Sequence changes in a minibinder against a peptidase

Target peptidase: MNKVVSIATEWIGTPYHHQASLKGAGTDCLGLIRGIWRELYGNEPEMPPPYSQTWGDYDKRETMLEAAERNLEKVAMATDHRYITNPRAIHWEPGAVLFLRRLPGTVAKHCAVLSGDDSIIHAYSGVGVRETSVGIWDKHVAGIFRFPGY

Starting binder: QTILEEIMDLLFELMTDPDSMKGASEEEKKAVTDFMENFDTYSEKELKKILKLLKRIAKESGIFVEFFEQ

In silico complex, binder last:
């Protein structure tokens, strides 16, 4: 079993708390990724800049994707020709980190772990960490990354 | 513009806003999670029910999402 998926699975049921990253106690979507980082490498991940409920929407900065490019290994971006014509043609292996946007041209502000062929593990408002279908998000993927070494 | 596209616009904004679901009951939150797990089994009638639910939650939280038309 992929180590990233195993760790993410242990976070299922963690309640939603904005800007938090504590397994079982509270997390947001980025907090889940940061929590996995700590468990994989034994160190603190890059501290994110302060972010609001609407961060990135008004200034169009890709703060989340830029941090991903600094810290994670890039697999694919939505601008890849292969990805544009058939988003599922790119091999999506469990343990990948998906960065999601509402529409093309909008800032990516959600992230999730690919946990199976058709599932993701992610934290969302009001609920917390759950495993849900990936298929609903096929057209919303802005980029695909992996944890280095995993 | 499909019903599913409208749902996705609202759903994305609601799930990424930390205060959006404060007015939603546990049953309503479960309905949203069940939809995300099983969306491809929903009829048009069921999709309309989900959309109506999301619009109410968005209105109560003050979230506004422009709908794109072509």
């Amino acid at each position: 079993m992929n180590k990233v998926v195993s760790i993410a699975t242990e976070w299922i049921g963690t309640p939603y708390h904005h800007q938090a990253s504590l397994k079982g106690a509270g997390t947001d979507c980025l907090g889940l990724i940061r929590g996995i980082w700590r468990e994989l490498y034994g160190n603190e991940p890059e501290m994110p800049p302060p972010y609001s409920q609407t961060w990135g929407d008004y200034d169009k900065r890709e703060t989340m994707l830029e941090a991903a490019e600094r810290n994670l290994e890039k697999v694919a971006m939505a601008t890849d020709h292969r990805y544009i014509t058939n988003p599922r043609a790119i091999h999506w292996e469990p343990g990948a980190v998906l960065f999601l946007r509402r529409l093309p041209g909008t800032v990516a502000k959600h992230c999730a772990v690919l946990s199976g062929d058709d599932s993701i593990i992610h934290a969302y408002s009001g609920v917390g960490v759950r495993e849900t279908s990936v298929g609903i998000w096929d057209k919303h993927v802005a980029g695909i990354f992996r944890f280095p070494g995993y | 513009q499909t019903i599913l596209e409208e749902i996705m616009d609202l759903l994305f904004e609601l799930m990424t806003d930390p205060d959006s679901m404060k007015g939603a009951s546990e049953e309503e939150k479960k309905a949203v999670t069940d939809f995300m797990e099983n969306f491809d089994t929903y009829s048009e009638k069921e999709l309309k029910k989900i959309l109506k639910l999301l619009k109410r939650i968005a209105k109560e939280s003050g979230i506004f999402v422009e709908f794109f038309e072509q």

All structures here are computed, and every verdict on binding comes from calculation rather than experiment.

What happens when the binder changes lysine 29 to arginine, threonine 33 to valine and phenylalanine 39 to isoleucine? On the target, Lys29 hydrogen-bonds to the Gly126 backbone, Thr33 bonds to Tyr124, and Phe39 rests against Ser133, Gly135 and Ile136. The variant ranks far worse. Arginine keeps its bond, but valine has no hydroxyl to offer, and isoleucine only grazes the ring's old site. Either loss could matter.

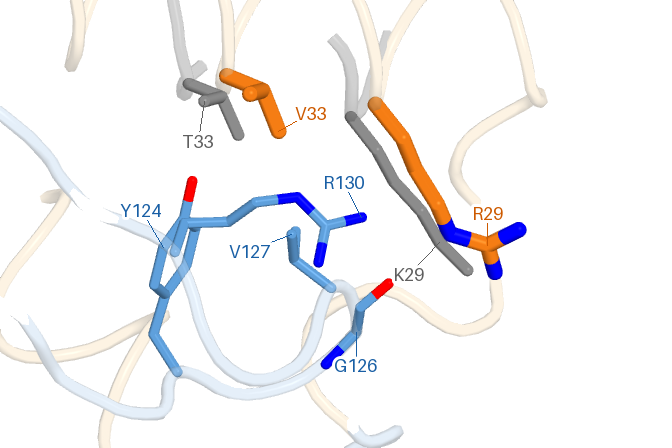
Threonine 33 to valine and lysine 29 to arginine near target Tyr124 and Gly126, with old side chains gray, new ones orange and target residues blue. Dashes in these pictures mark polar contacts in a single prediction; the description keeps to bonds found in a majority of the models.

How does the starting binder take phenylalanine 12 to leucine, glutamate 13 to valine and phenylalanine 39 to glutamine? Phe12 nestles among target Leu100, Arg101, Arg102, Lys109, His110 and Trp137. Glu13 forms salt bridges with target Arg102 and Lys109, while Phe39 covers the Ile136 patch. The result underperforms badly in silico. Leucine reaches only target Leu100 and His140, valine cannot form salt bridges, and glutamine bonds to Ser133 but leaves Ile136. Lost packing and charge pairing probably both contribute.

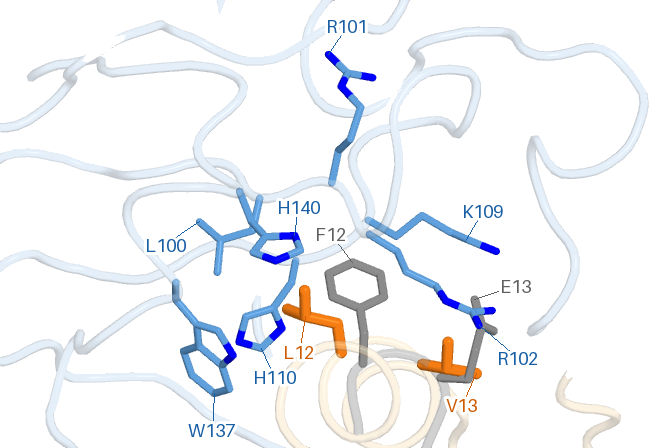
Phenylalanine 12 to leucine and glutamate 13 to valine near target Leu100, Arg102 and Lys109.

What about phenylalanine 12 to histidine with glutamate 37 to asparagine? Phe12 fills the pocket beside target Leu100, and Glu37 lies against target Thr132. This pair ranks far worse, and the binder cannot be placed reliably. A smaller, more polar ring may suit the pocket poorly, though no contacts are available to confirm it.

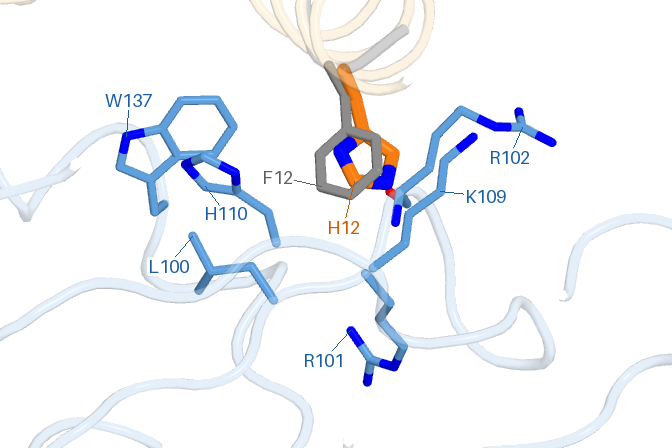
Phenylalanine 12 to histidine, overlaid on the earlier design's pose, near target Leu100 and His110.

What follows from methionine 15 to isoleucine and phenylalanine 68 to leucine? Met15 touches target His110, Tyr124 and Trp137, and its backbone bonds to that of Ser125. Phe68 has no lasting target contact. The variant outperforms the starting binder in silico and becomes the parent sequence. Isoleucine keeps the same partners and leucine gains none, so the contacts do not explain the gain.

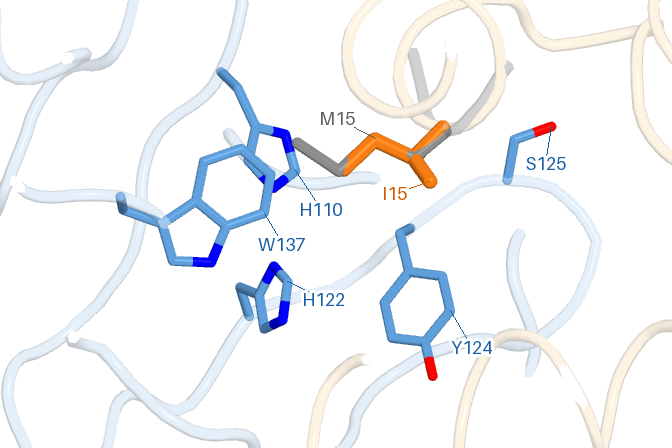
Methionine 15 to isoleucine beside target His110, Tyr124 and Trp137.

How does this parent sequence respond to leucine 10 to methionine, aspartate 17 to alanine and phenylalanine 64 to tryptophan? Leu10 and Phe64 brush target Trp55, and the Asp17 backbone bonds to target Ser125. The variant ranks worse. Alanine retains the backbone bond, but both light contacts fade, and binder Thr16 leaves target Lys109. These small losses may add up.

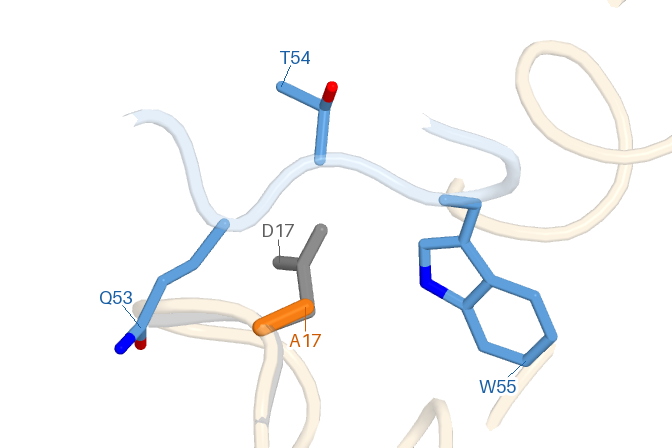
Aspartate 17 to alanine near target Gln53, Thr54 and Trp55.

What do lysine 29 to arginine and phenylalanine 39 to arginine do together? Lys29 bonds to target Gly126, and Phe39 spans target Ser133, Gly135 and Ile136. They rank far below the parent sequence. Arg29 keeps the bond, but Arg39 misses Ile136, and binder Met36 loses its backbone bond to Ser133. A charged chain is probably a poor cover for this patch, although Arg29 may share the blame.

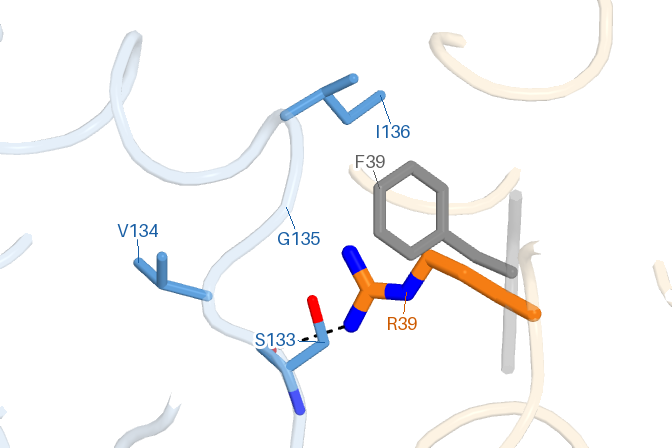
Phenylalanine 39 to arginine near target Ser133, Gly135 and Ile136.

Next, what of phenylalanine 12 to tyrosine, methionine 21 to alanine and phenylalanine 67 to tyrosine? Phe12 occupies the target's Leu100 pocket, Met21 lies over target Ser125 and Gly126, and Phe67 has no persistent contact. In silico, the variant underperforms by a wide margin. Tyr12 bonds to the target backbone at Leu100, Lys109 and His110, while Ala21 reaches only Gly126. The new bonds may not repay the cost of burying a hydroxyl, or the shorter side chain at 21 may be responsible.

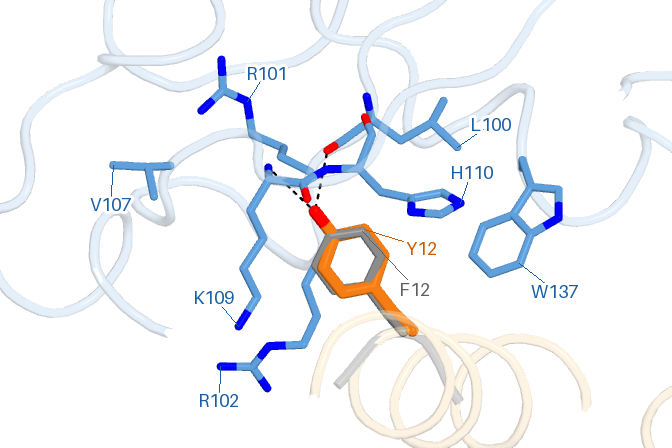
Phenylalanine 12 to tyrosine among target Leu100, Lys109 and His110.

What comes of glutamate 5 to arginine plus methionine 36 to phenylalanine? Glu5 pairs with target Lys139. Met36 sits against target Tyr124 and Thr132, with a backbone bond to Ser133. The combination ranks far worse and yields no dependable binding arrangement. Arginine would put like charges together, and a rigid ring may not fit where methionine bends, but both explanations are inferences.

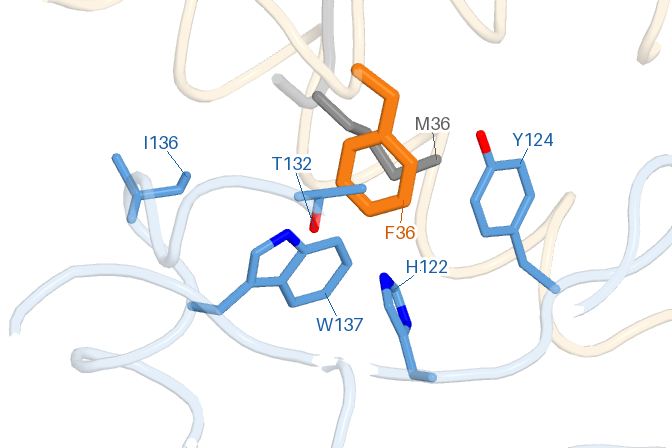
Methionine 36 to phenylalanine near target Tyr124, Thr132 and Trp137.

Where do methionine 8 to glutamine, aspartate 9 to asparagine and phenylalanine 39 to tyrosine leave the design? On the target, Met8 touches Ile136, Trp137 and His140, Asp9 meets Arg102, and Phe39 covers Ser133, Gly135 and Ile136. The ranking is about level, and the parent sequence stays. Gln8 trades some packing for a bond to the Ile136 backbone, Asn9 bonds to Arg102, and Tyr39 keeps all three partners. Preserving the ring probably helps.

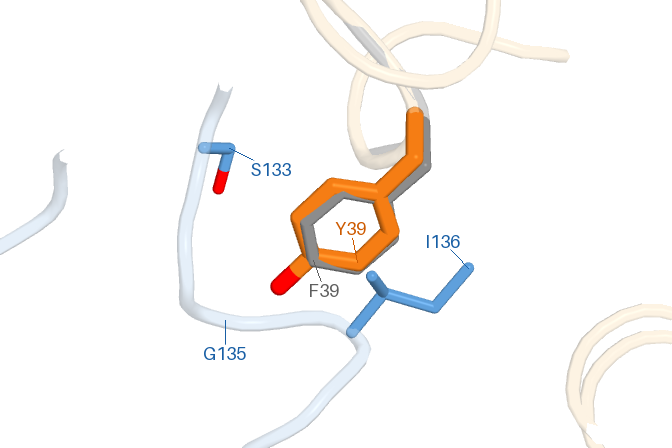
Phenylalanine 39 to tyrosine against target Ser133, Gly135 and Ile136.

What is the effect of lysine 29 to glutamate with phenylalanine 35 to leucine? Lys29 donates a hydrogen bond to the target's Gly126 backbone, and Phe35 skims target Ile136. The variant underperforms heavily in silico. Leu35 settles against Ile136, but Glu29 only contacts target Val127, and binder Met36 loses its backbone bond. Glutamate cannot donate to a backbone carbonyl, which plausibly loosens the second helix.

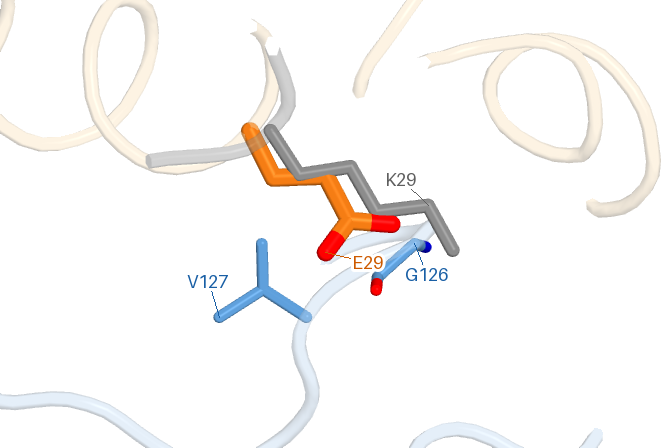
Lysine 29 to glutamate beside target Gly126 and Val127.

How do glutamate 13 to valine and methionine 36 to phenylalanine fare? Glu13 bridges to target Arg102 and Lys109, while Met36 contacts target Tyr124 and Thr132. They rank much worse. Phe36 adds target His122 and Trp137 but loses the backbone bond to Ser133, and Val13 forfeits both salt bridges. Extra packing apparently does not replace these polar links.

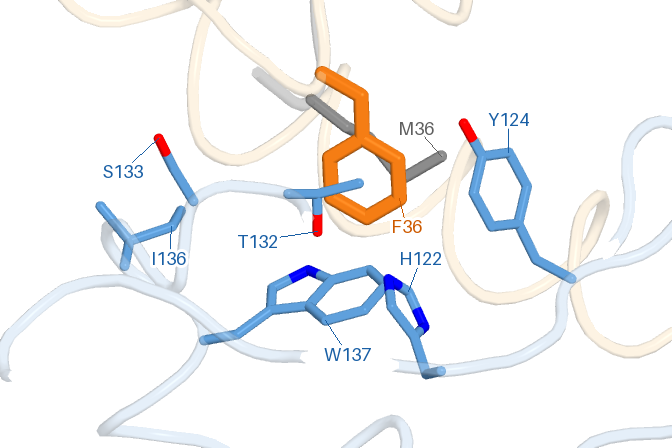
Methionine 36 to phenylalanine among target His122, Tyr124, Ser133 and Trp137.

And isoleucine 15 to aspartate, methionine 21 to tyrosine and methionine 36 to serine? All three original residues surround the target's Tyr124 to Gly126 stretch, with Ile15 also touching His110 and Trp137. This variant ranks far worse, and its position on the target is uncertain. A charge among aromatic rings is likely costly, as is shrinking residue 36, but the effects cannot be separated.

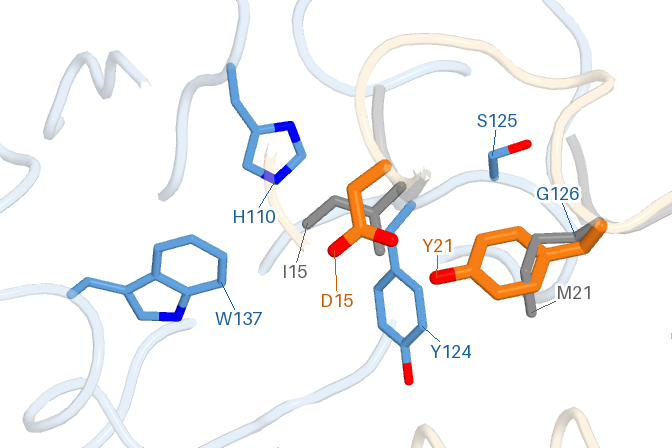
Isoleucine 15 to aspartate and methionine 21 to tyrosine, overlaid on the earlier design's pose, near target Tyr124, Ser125 and Trp137.

What results from threonine 16 to valine, aspartate 19 to valine and methionine 36 to histidine? On the target, Thr16 meets Lys109 and His110, Asp19 grazes Ser125, and Met36 lies against Tyr124 and Thr132. The parent sequence far outperforms this variant in silico. His36 bonds to target Tyr124 and the Ser133 backbone, and Val19 stays peripheral. However, binder residues 12, 13 and 16 all lose target Lys109, which may outweigh the new bonds.

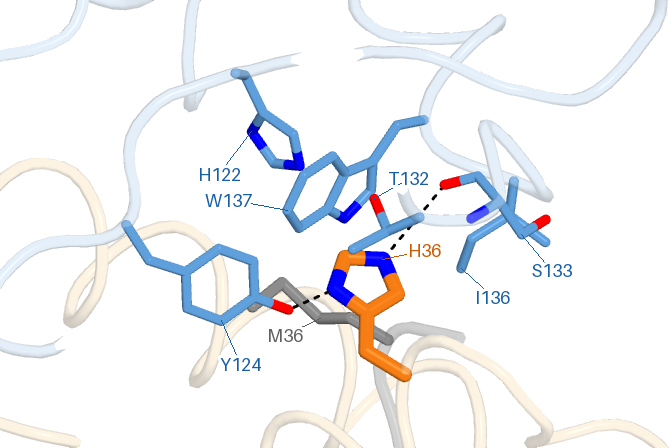
Methionine 36 to histidine near target Tyr124, Thr132 and Ser133.

What about leucine 11 to valine and phenylalanine 67 to leucine? Leu11 lightly touches target Ile136, and Phe67 has no regular partner. The variant ranks far worse. Val11 loses its contact, Leu67 just reaches target Arg102, and binder Phe12 and Thr16 leave Lys109. The direct changes seem too small for such a drop, so disturbed packing within the binder is a possibility.

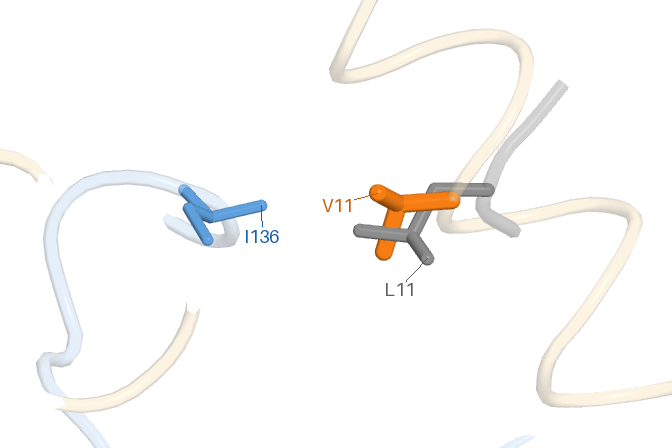
Leucine 11 to valine near target Ile136.

What happens on returning isoleucine 15 to methionine while changing phenylalanine 39 to tyrosine? Ile15 contacts target His110, Tyr124 and Trp137, and Phe39 covers the Ile136 patch. The two designs rank about equally, so the parent sequence remains. Both new residues keep the old partners, and tyrosine adds a bond to the target's Ile136 backbone. These sites seem to tolerate closely related side chains.

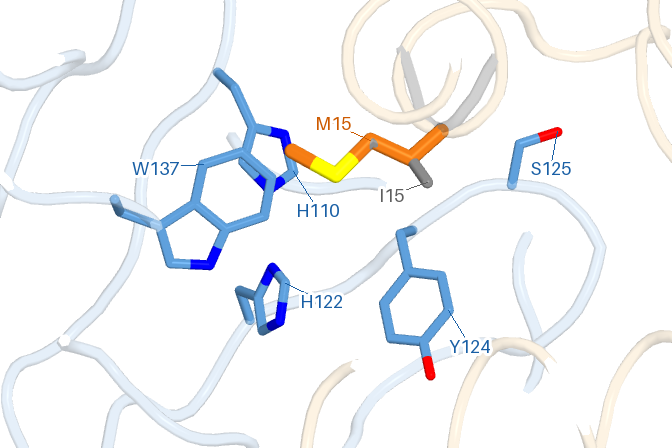
Isoleucine 15 to methionine beside target His110, Tyr124 and Trp137.

How do leucine 4 to phenylalanine, glutamate 37 to lysine and isoleucine 63 to methionine compare? Leu4 has no stable contact, Glu37 touches target Thr132, and Ile63 touches target Trp55. This variant ranks better and is carried forward. Phe4 reaches target Ile136, Lys37 keeps Thr132, and Met63 leaves Trp55. Binder Leu11 also gains target Trp137. Broader hydrophobic coverage may help, as may a positive charge near target Glu131, but no substitution earns the credit alone.

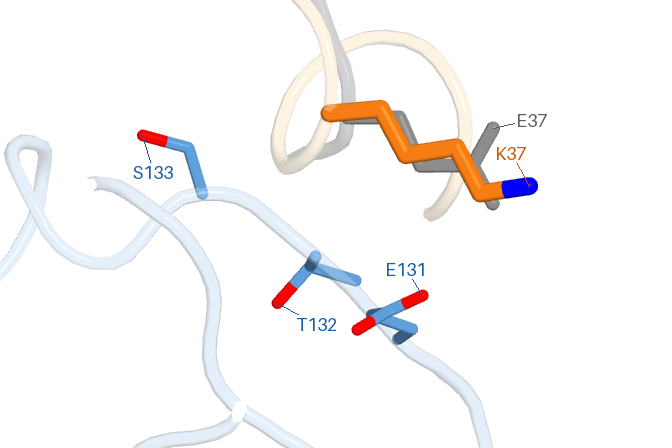
Glutamate 37 to lysine near target Glu131, Thr132 and Ser133.

The best design overall therefore carries Phe4, Ile15, Lys37, Met63 and Leu68. It outperforms the starting binder in silico, and its predicted interface is confident.

Final binder: QTIFEEIMDLLFELITDPDSMKGASEEEKKAVTDFMKNFDTYSEKELKKILKLLKRIAKESGMFVEFLEQ

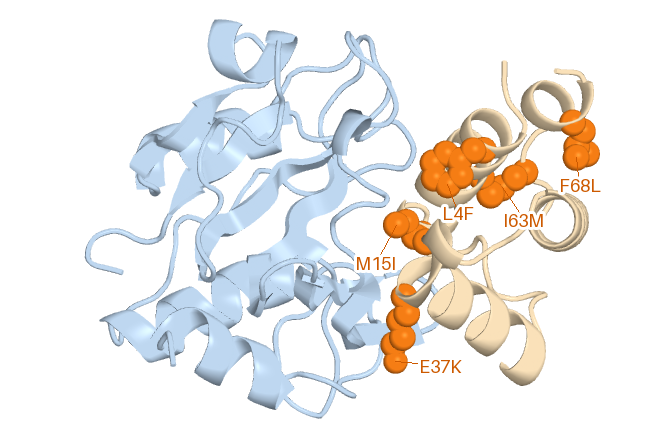
The final complex, with the target pale blue, the binder pale orange and side chains that differ from the start as orange spheres.

What does this target want from a binder? The predictions favor phenylalanine at binder position 12 in the target's Leu100 pocket, isoleucine or methionine at 15 against Tyr124 and Trp137, flexible methionine at 36, and phenylalanine or tyrosine at 39 over Gly135 and Ile136. Binder Phe4 and Leu11 extend this hydrophobic surface. Around it, they favor Glu13 facing target Arg102 and Lys109, Lys29 bonding to Gly126, and Thr33 bonding to Tyr124.

Because the substitutions come in groups, the warnings are tentative. The predictions argue against replacing binder Phe12 or Met36, putting a charge at 15, removing the ring at 39, or giving up the polar links at 13 and 29. Added hydrogen bonds alone do not ensure stronger predicted binding.